A nanobody against the bacterial toxin HicA

The target was the bacterial toxin HicA, with this sequence: MSQQFPSLTTQKLVRFFLRQGFYEDRQSGSHLTLKHSDGRCVTVPIHTGKDIGKGLLSKIIKGAGYSVEEFNQLR

The starting nanobody, numbered sequentially along its chain, was: QVQLVESGGGLVQAGGSLRLSCAVSGRTSDIRPMGWFRQAPGKEREFVATIGRFFDVTLYADSVKGRFTISRDTAKNMVFLQMNSLKIEDTALYYCAVRARSSYSFYISDEGYDYWGQGTQVTVSS

All structures and outcomes described here were computed, and no binding was measured in the laboratory.

The first variant combined F54Y and T58I, both in the binder's CDR2 loop, and was predicted to bind far more weakly than the starting design. F54 had lain against the target's E24, R26, Q27 and L32 while hydrogen bonding to E24 through its backbone, and T58 had made a backbone hydrogen bond to the target's R15. The swaps added a hydroxyl to the ring at 54 and removed one at 58. The variant could not be placed reliably on the target, so its contacts were unknown, and neither swap could be singled out. The starting design remained the parent sequence.

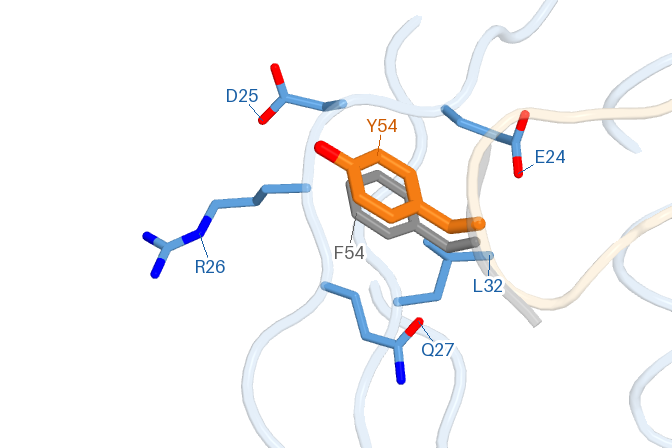
F54Y near the target's E24, R26, Q27 and L32, with the old side chain in gray, the new one in orange and target residues in blue. Each close-up shows one of several predicted models, with close polar atoms joined by dashes; some don't hold up in repeat predictions, and the text doesn't count them.

The swap Y107N, in CDR3, gave a much lower predicted affinity. The tyrosine had done two jobs, resting against the target's L18, Y23 and E24 and hydrogen bonding to both the backbone and the side chain of E24. No dependable binding arrangement emerged with asparagine. Although it can form hydrogen bonds, asparagine is short and has no ring, so it probably could neither cover the same surface nor reach the same partners. The tyrosine was retained.

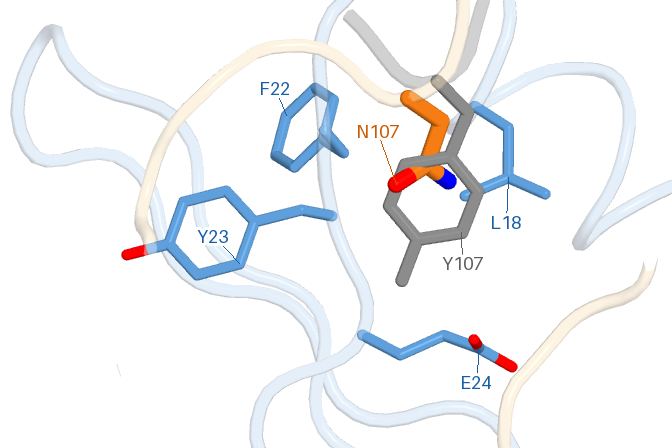
Y107N beside the target's L18, F22, Y23 and E24.

A variant carrying R32K in CDR1 and F106P in CDR3 scored far above the parent sequence. Neither arginine nor lysine at 32 made lasting contact with the target, and proline at 106 sat against the target's G21, as phenylalanine had. The new interactions appeared in the binder's framework, where Y60 gained a backbone hydrogen bond to the target's R19 and D62 formed a salt bridge with the same arginine. Proline restricts the backbone and may have steadied CDR3 in a favorable shape, but the two swaps were not tried separately and the credit could not be divided. Both were carried forward in the new parent sequence.

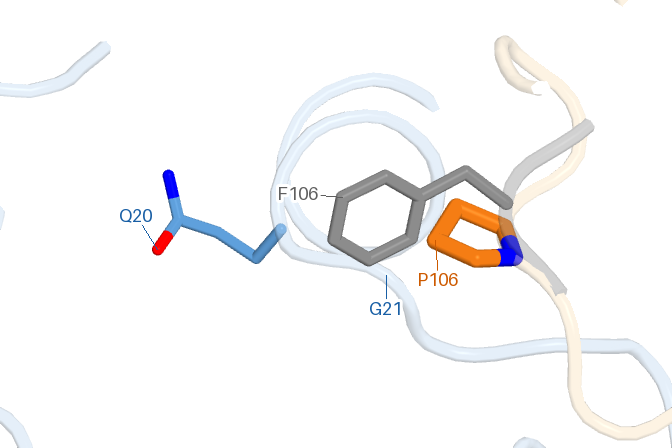
F106P next to the target's Q20 and G21.

With F54S in CDR2, the nanobody was expected to be a weaker binder. Serine kept the backbone hydrogen bond to the target's E24, still touched L32 and added hydrogen bonds to E24 and Q27, but it gave up the ring's packing against E24, R26 and Q27. The binder's neighboring F55 left the target's Q27, S30 and L32 for Q11 and V14, while the binder's R53 gained a hydrogen bond to the backbone of the target's D25. The added polar contacts apparently did not make up for the lost ring and the displaced neighbor, and the swap was dropped.

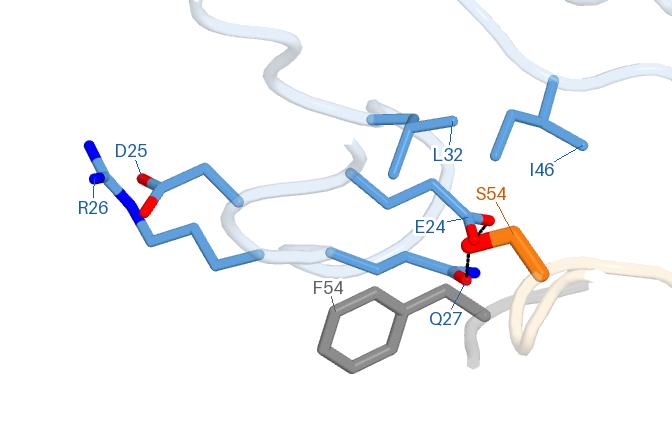
F54S among the target's E24, R26, Q27, L32 and I46.

Predicted affinity was also lower for S103F, in CDR3. The serine had only grazed the target's Y23, and phenylalanine found no consistent partner at all. So small a change in contacts did not explain the result, though an exposed hydrophobic ring may have suited the loop less well than a small polar group. The parent sequence kept its serine.

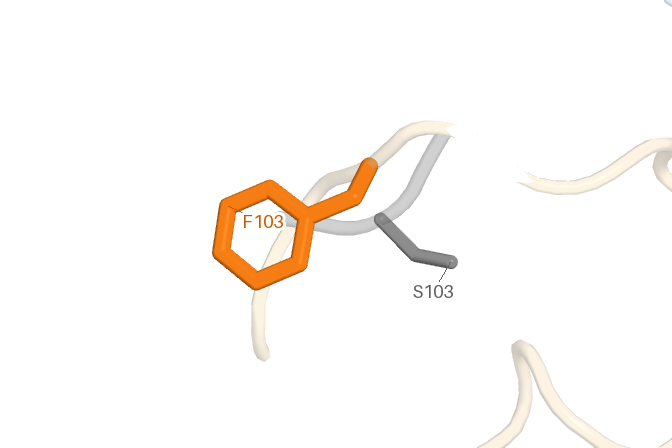
S103F, with no target residue near enough to be drawn.

Pairing G52Y in CDR2 with S103Y in CDR3 produced a variant that scored far below the parent sequence. Tyrosine at 103 merely brushed the target's Y23, as serine had. At 52, where glycine had scarcely reached the target's E24, tyrosine pressed against V14, L18, E24 and L32 and hydrogen bonded to E24. The binder shifted on the target, and its R53 and F54 both lost their backbone hydrogen bonds to E24, with F54 also losing its packing there. A new salt bridge from R53 to E24 and new contacts for the binder's K32 and F54 did not compensate. The bulk at 52 plausibly pushed CDR2 out of place, although S103Y may have contributed. Neither swap was kept.

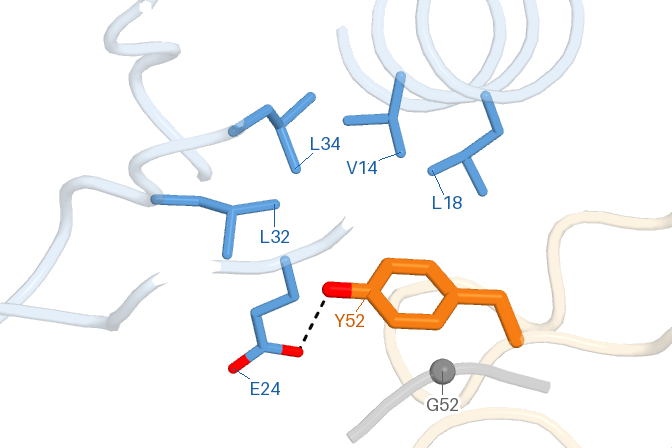
G52Y with the target's V14, L18, E24, L32 and L34.

The combination of F54L in CDR2 and S109P in CDR3 was predicted to bind much more weakly. Leucine replaced the ring that had covered the target's E24, R26, Q27 and L32, while proline constrained the backbone at a position with no regular target contact. The modelled complex was too uncertain for new contacts to be read, and this variant alone could not show which swap was responsible. It was set aside.

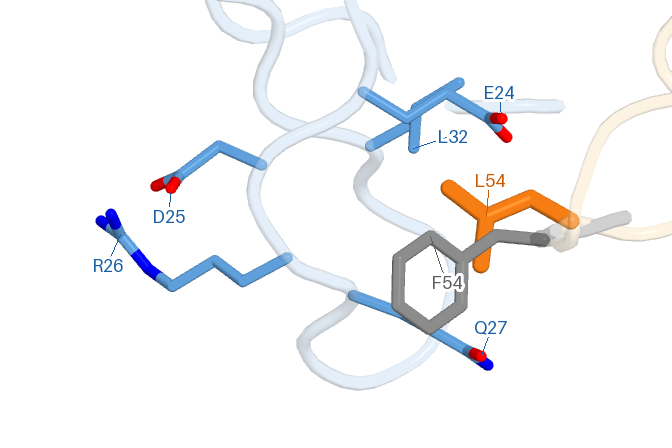
F54L near the target's E24, R26, Q27 and L32, with the variant overlaid on the pose of the parent sequence.

Shortening a CDR2 side chain with F55A lowered predicted affinity sharply. Phenylalanine had spanned the target's Q27, S30, L32 and I46, whereas alanine reached only I46. A methyl group buries little surface, and the loss of three packing partners, including the hydrophobic L32, was the likely cause. F55 stayed in the parent sequence.

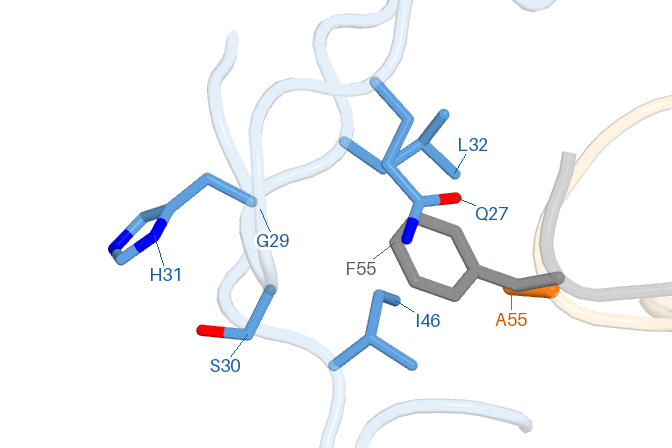
F55A facing the target's Q27, S30, L32 and I46.

The variant with P33A in CDR1 and F55L in CDR2 was expected to be a weaker binder than the parent sequence. Alanine at 33 lost the proline's faint contact with the target's E24. Leucine at 55 kept the target's L32 and I46 and picked up V14, but no longer met Q27 or S30. The binder's V57 gained contacts with the target's Q11 and R15, while R53 and F54 lost their backbone hydrogen bonds to E24 and T58 lost a hydrogen bond to R15. Leucine seemed to preserve some of the ring's hydrophobic role, though the disturbance of CDR2 could have come from either swap. Both were discarded.

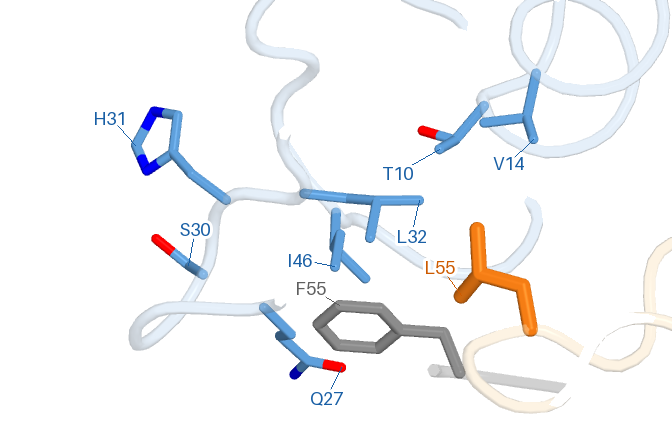
F55L with the target's V14, Q27, S30, L32 and I46.

On its own, F54L scored far below the parent sequence. Leucine touched the same four target residues as phenylalanine and kept the backbone hydrogen bond to E24, but its surroundings changed. The binder's F55 lost the target's Q27 and S30, and T58 lost a hydrogen bond to R15, while R53, V57 and Y104 gained contacts with the target's D25, R15 and S37, respectively. Both leucine and serine at 54 had thus drawn F55 away from Q27 and S30, suggesting that the flat ring helped position its neighbor. The contacts did not make clear why leucine fared worse than serine. Phenylalanine was retained.

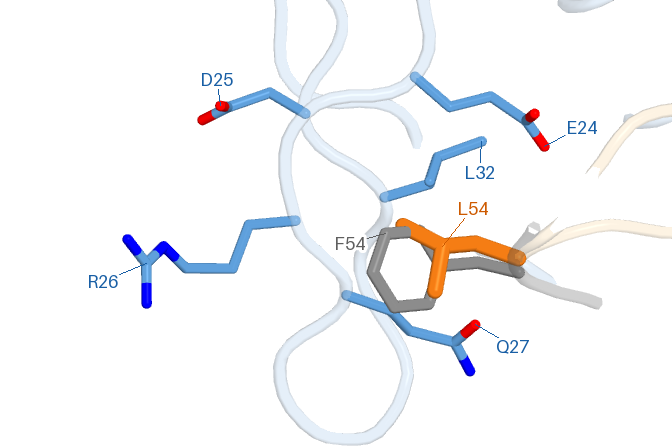
F54L against the target's E24, R26, Q27 and L32.

Predicted affinity was far lower when R53H in CDR2 was combined with Y107F in CDR3. Both original residues had hydrogen bonded to the target's E24, R53 through its backbone. Histidine removed most of the positive charge near that glutamate, and phenylalanine removed the tyrosine's hydroxyl. Either change could have mattered, and the prediction offered no trustworthy placement from which to judge. The parent sequence was unchanged.

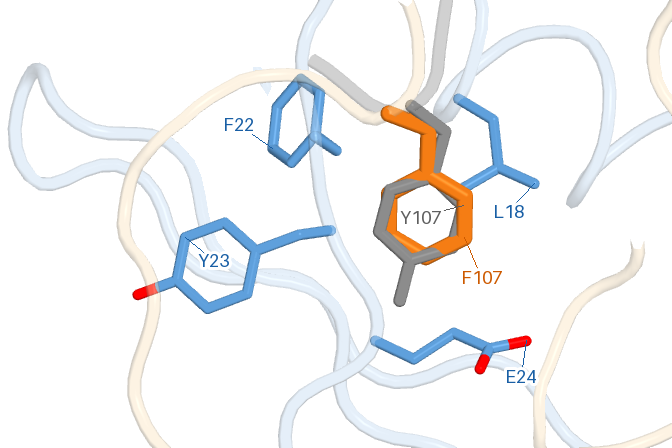
Y107F beside the target's L18, F22, Y23 and E24.

The CDR3 swap Y104K was predicted to bind more tightly than the parent sequence. Lysine lay against the target's Y23, as tyrosine had, so the contacts did not account for the gain. Its hydrocarbon stem can rest on an aromatic ring while its charged tip stays in water or interacts with the ring face, which may have suited this site. K104 was carried forward into the new parent sequence.

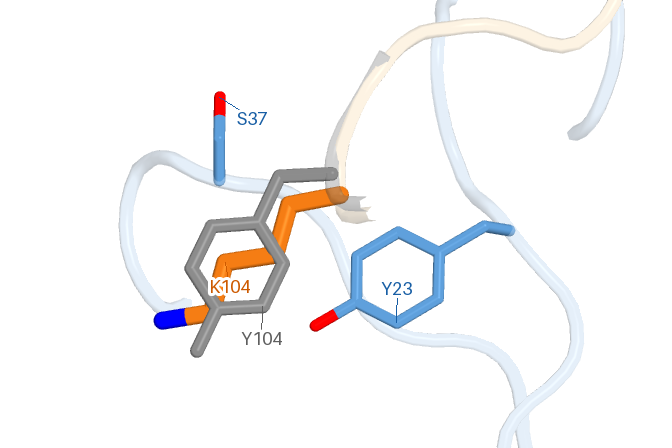
Y104K near the target's Y23 and S37.

A variant with M34T in CDR1 and Y107P in CDR3 was expected to be a far weaker binder. Position 34 stayed out of steady contact with the target before and after. Proline at 107 kept only the target's L18, losing the packing against Y23 and E24 and both hydrogen bonds. The binder's F55 also moved from the target's Q27 and S30 toward T10, Q11 and V14, and T58 lost a hydrogen bond to R15. Removal of the tyrosine was the likelier cause, although an effect of M34T on the fold could not be excluded. Neither swap was adopted.

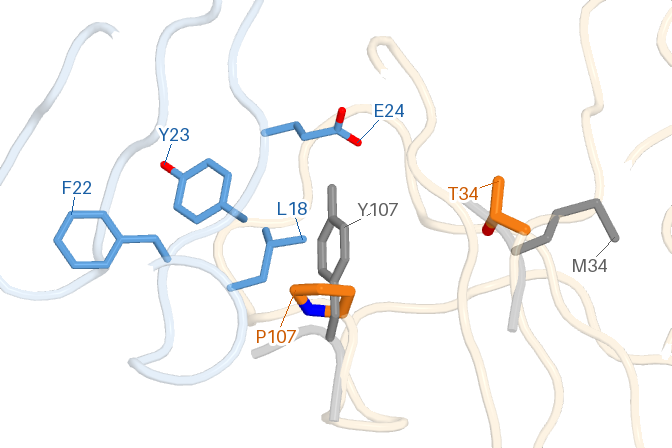
Y107P and M34T, shown with the target's L18, F22, Y23 and E24.

Combining Y107P with S105L, also in CDR3, again gave a much lower predicted affinity. Leucine at 105 only skimmed the target's Y23, like the serine before it, and proline once more held only L18. The binder's F55 lost the target's S30, and the binder's K65 came close to the target's R19, bringing two positive charges together. A large loss with two different companion swaps pointed toward the shared proline, and the variant was dropped.

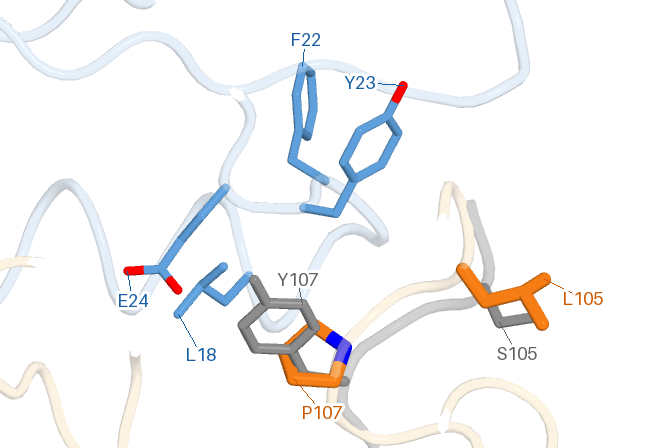
Y107P and S105L, shown with the target's L18, F22, Y23 and E24.

The CDR3 pair S103R and Y107F was predicted to bind far more weakly than the parent sequence. Arginine at 103 had the same marginal contact with the target's Y23 as serine. Phenylalanine at 107 preserved the packing against the target's L18, Y23 and E24 but made neither hydrogen bond, and the binder's F54 lost its backbone bond to E24 too. This suggested that the ring needed its hydroxyl, although Y107F was never tested alone and another swap at 103 had been unfavorable by itself. The parent sequence stood.

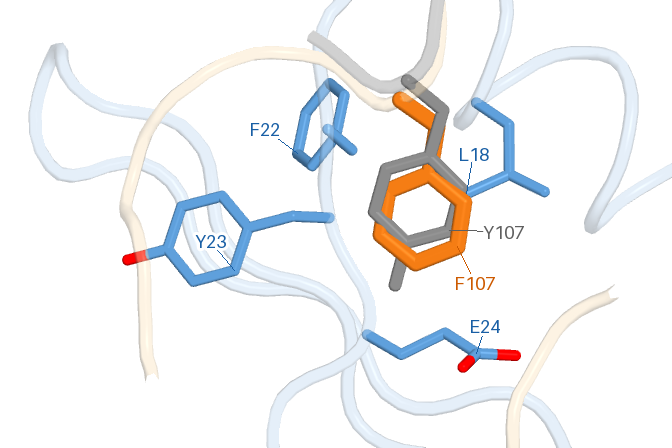
Y107F with the target's L18, F22, Y23 and E24.

Together, L59G in CDR2 and Y107E in CDR3 scored far below the parent sequence. Leucine had nestled against R15, L18 and R19 on a target helix, and glycine kept none of these contacts. Glutamate at 107 still touched the target's L18 and Y23, but it lost the hydrogen bonds and placed a negative charge near E24. Lost packing and charge repulsion probably both contributed, in unknown shares, and the swaps were not kept.

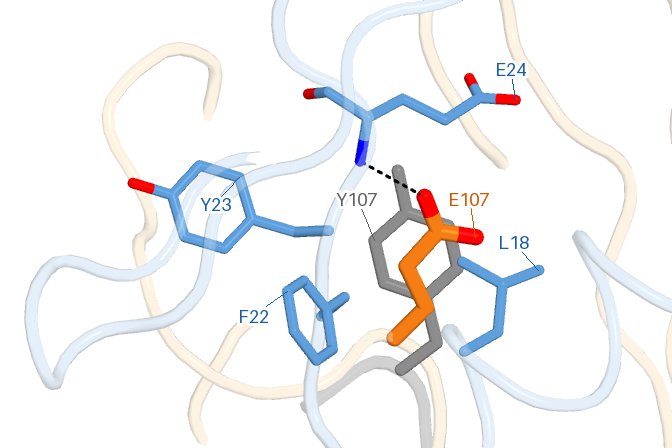
Y107E near the target's L18, F22, Y23 and E24.

The best design overall carried R32K, F106P and Y104K. Its predicted affinity was far higher than that of the starting nanobody, and its interface was modelled with confidence.

Its sequence was: QVQLVESGGGLVQAGGSLRLSCAVSGRTSDIKPMGWFRQAPGKEREFVATIGRFFDVTLYADSVKGRFTISRDTAKNMVFLQMNSLKIEDTALYYCAVRARSSKSPYISDEGYDYWGQGTQVTVSS

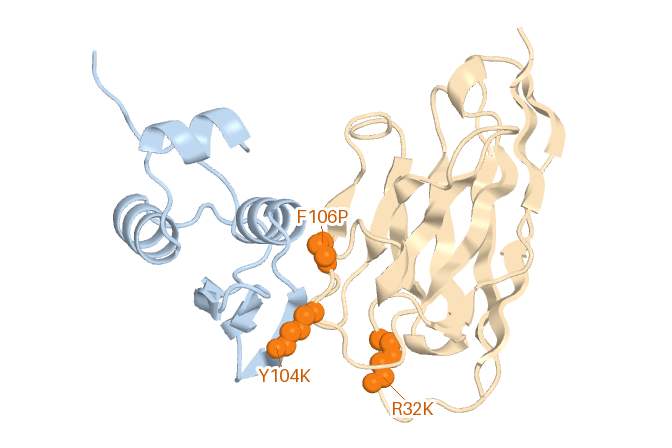
The final complex, with the target in pale blue, the binder in pale orange and the side chains that differ from the start as orange spheres.

The predictions favored a binder that met the target's E24 from two loops, with backbone hydrogen bonds from positions 53 and 54 and a tyrosine at 107 supplying both a ring and a hydrogen-bonding hydroxyl. They favored phenylalanines at 54 and 55 to cover the target surface around Q27, L32 and I46. Along the target helix from V14 to R19, the best design used hydrophobic side chains at 57 and 59, hydrogen bonds from T58 and the Y60 backbone, and an acidic residue at 62 paired with R19. In CDR3, lysine was preferred to tyrosine at 104, and proline at 106 was favored in company with lysine at 32. The predictions argued against replacing F54, F55 or Y107 and against a large side chain at 103. Less certainly, because the swaps came in pairs, they disfavored bulk at 52, removal of the side chain at 59 and a negative charge beside the target's E24.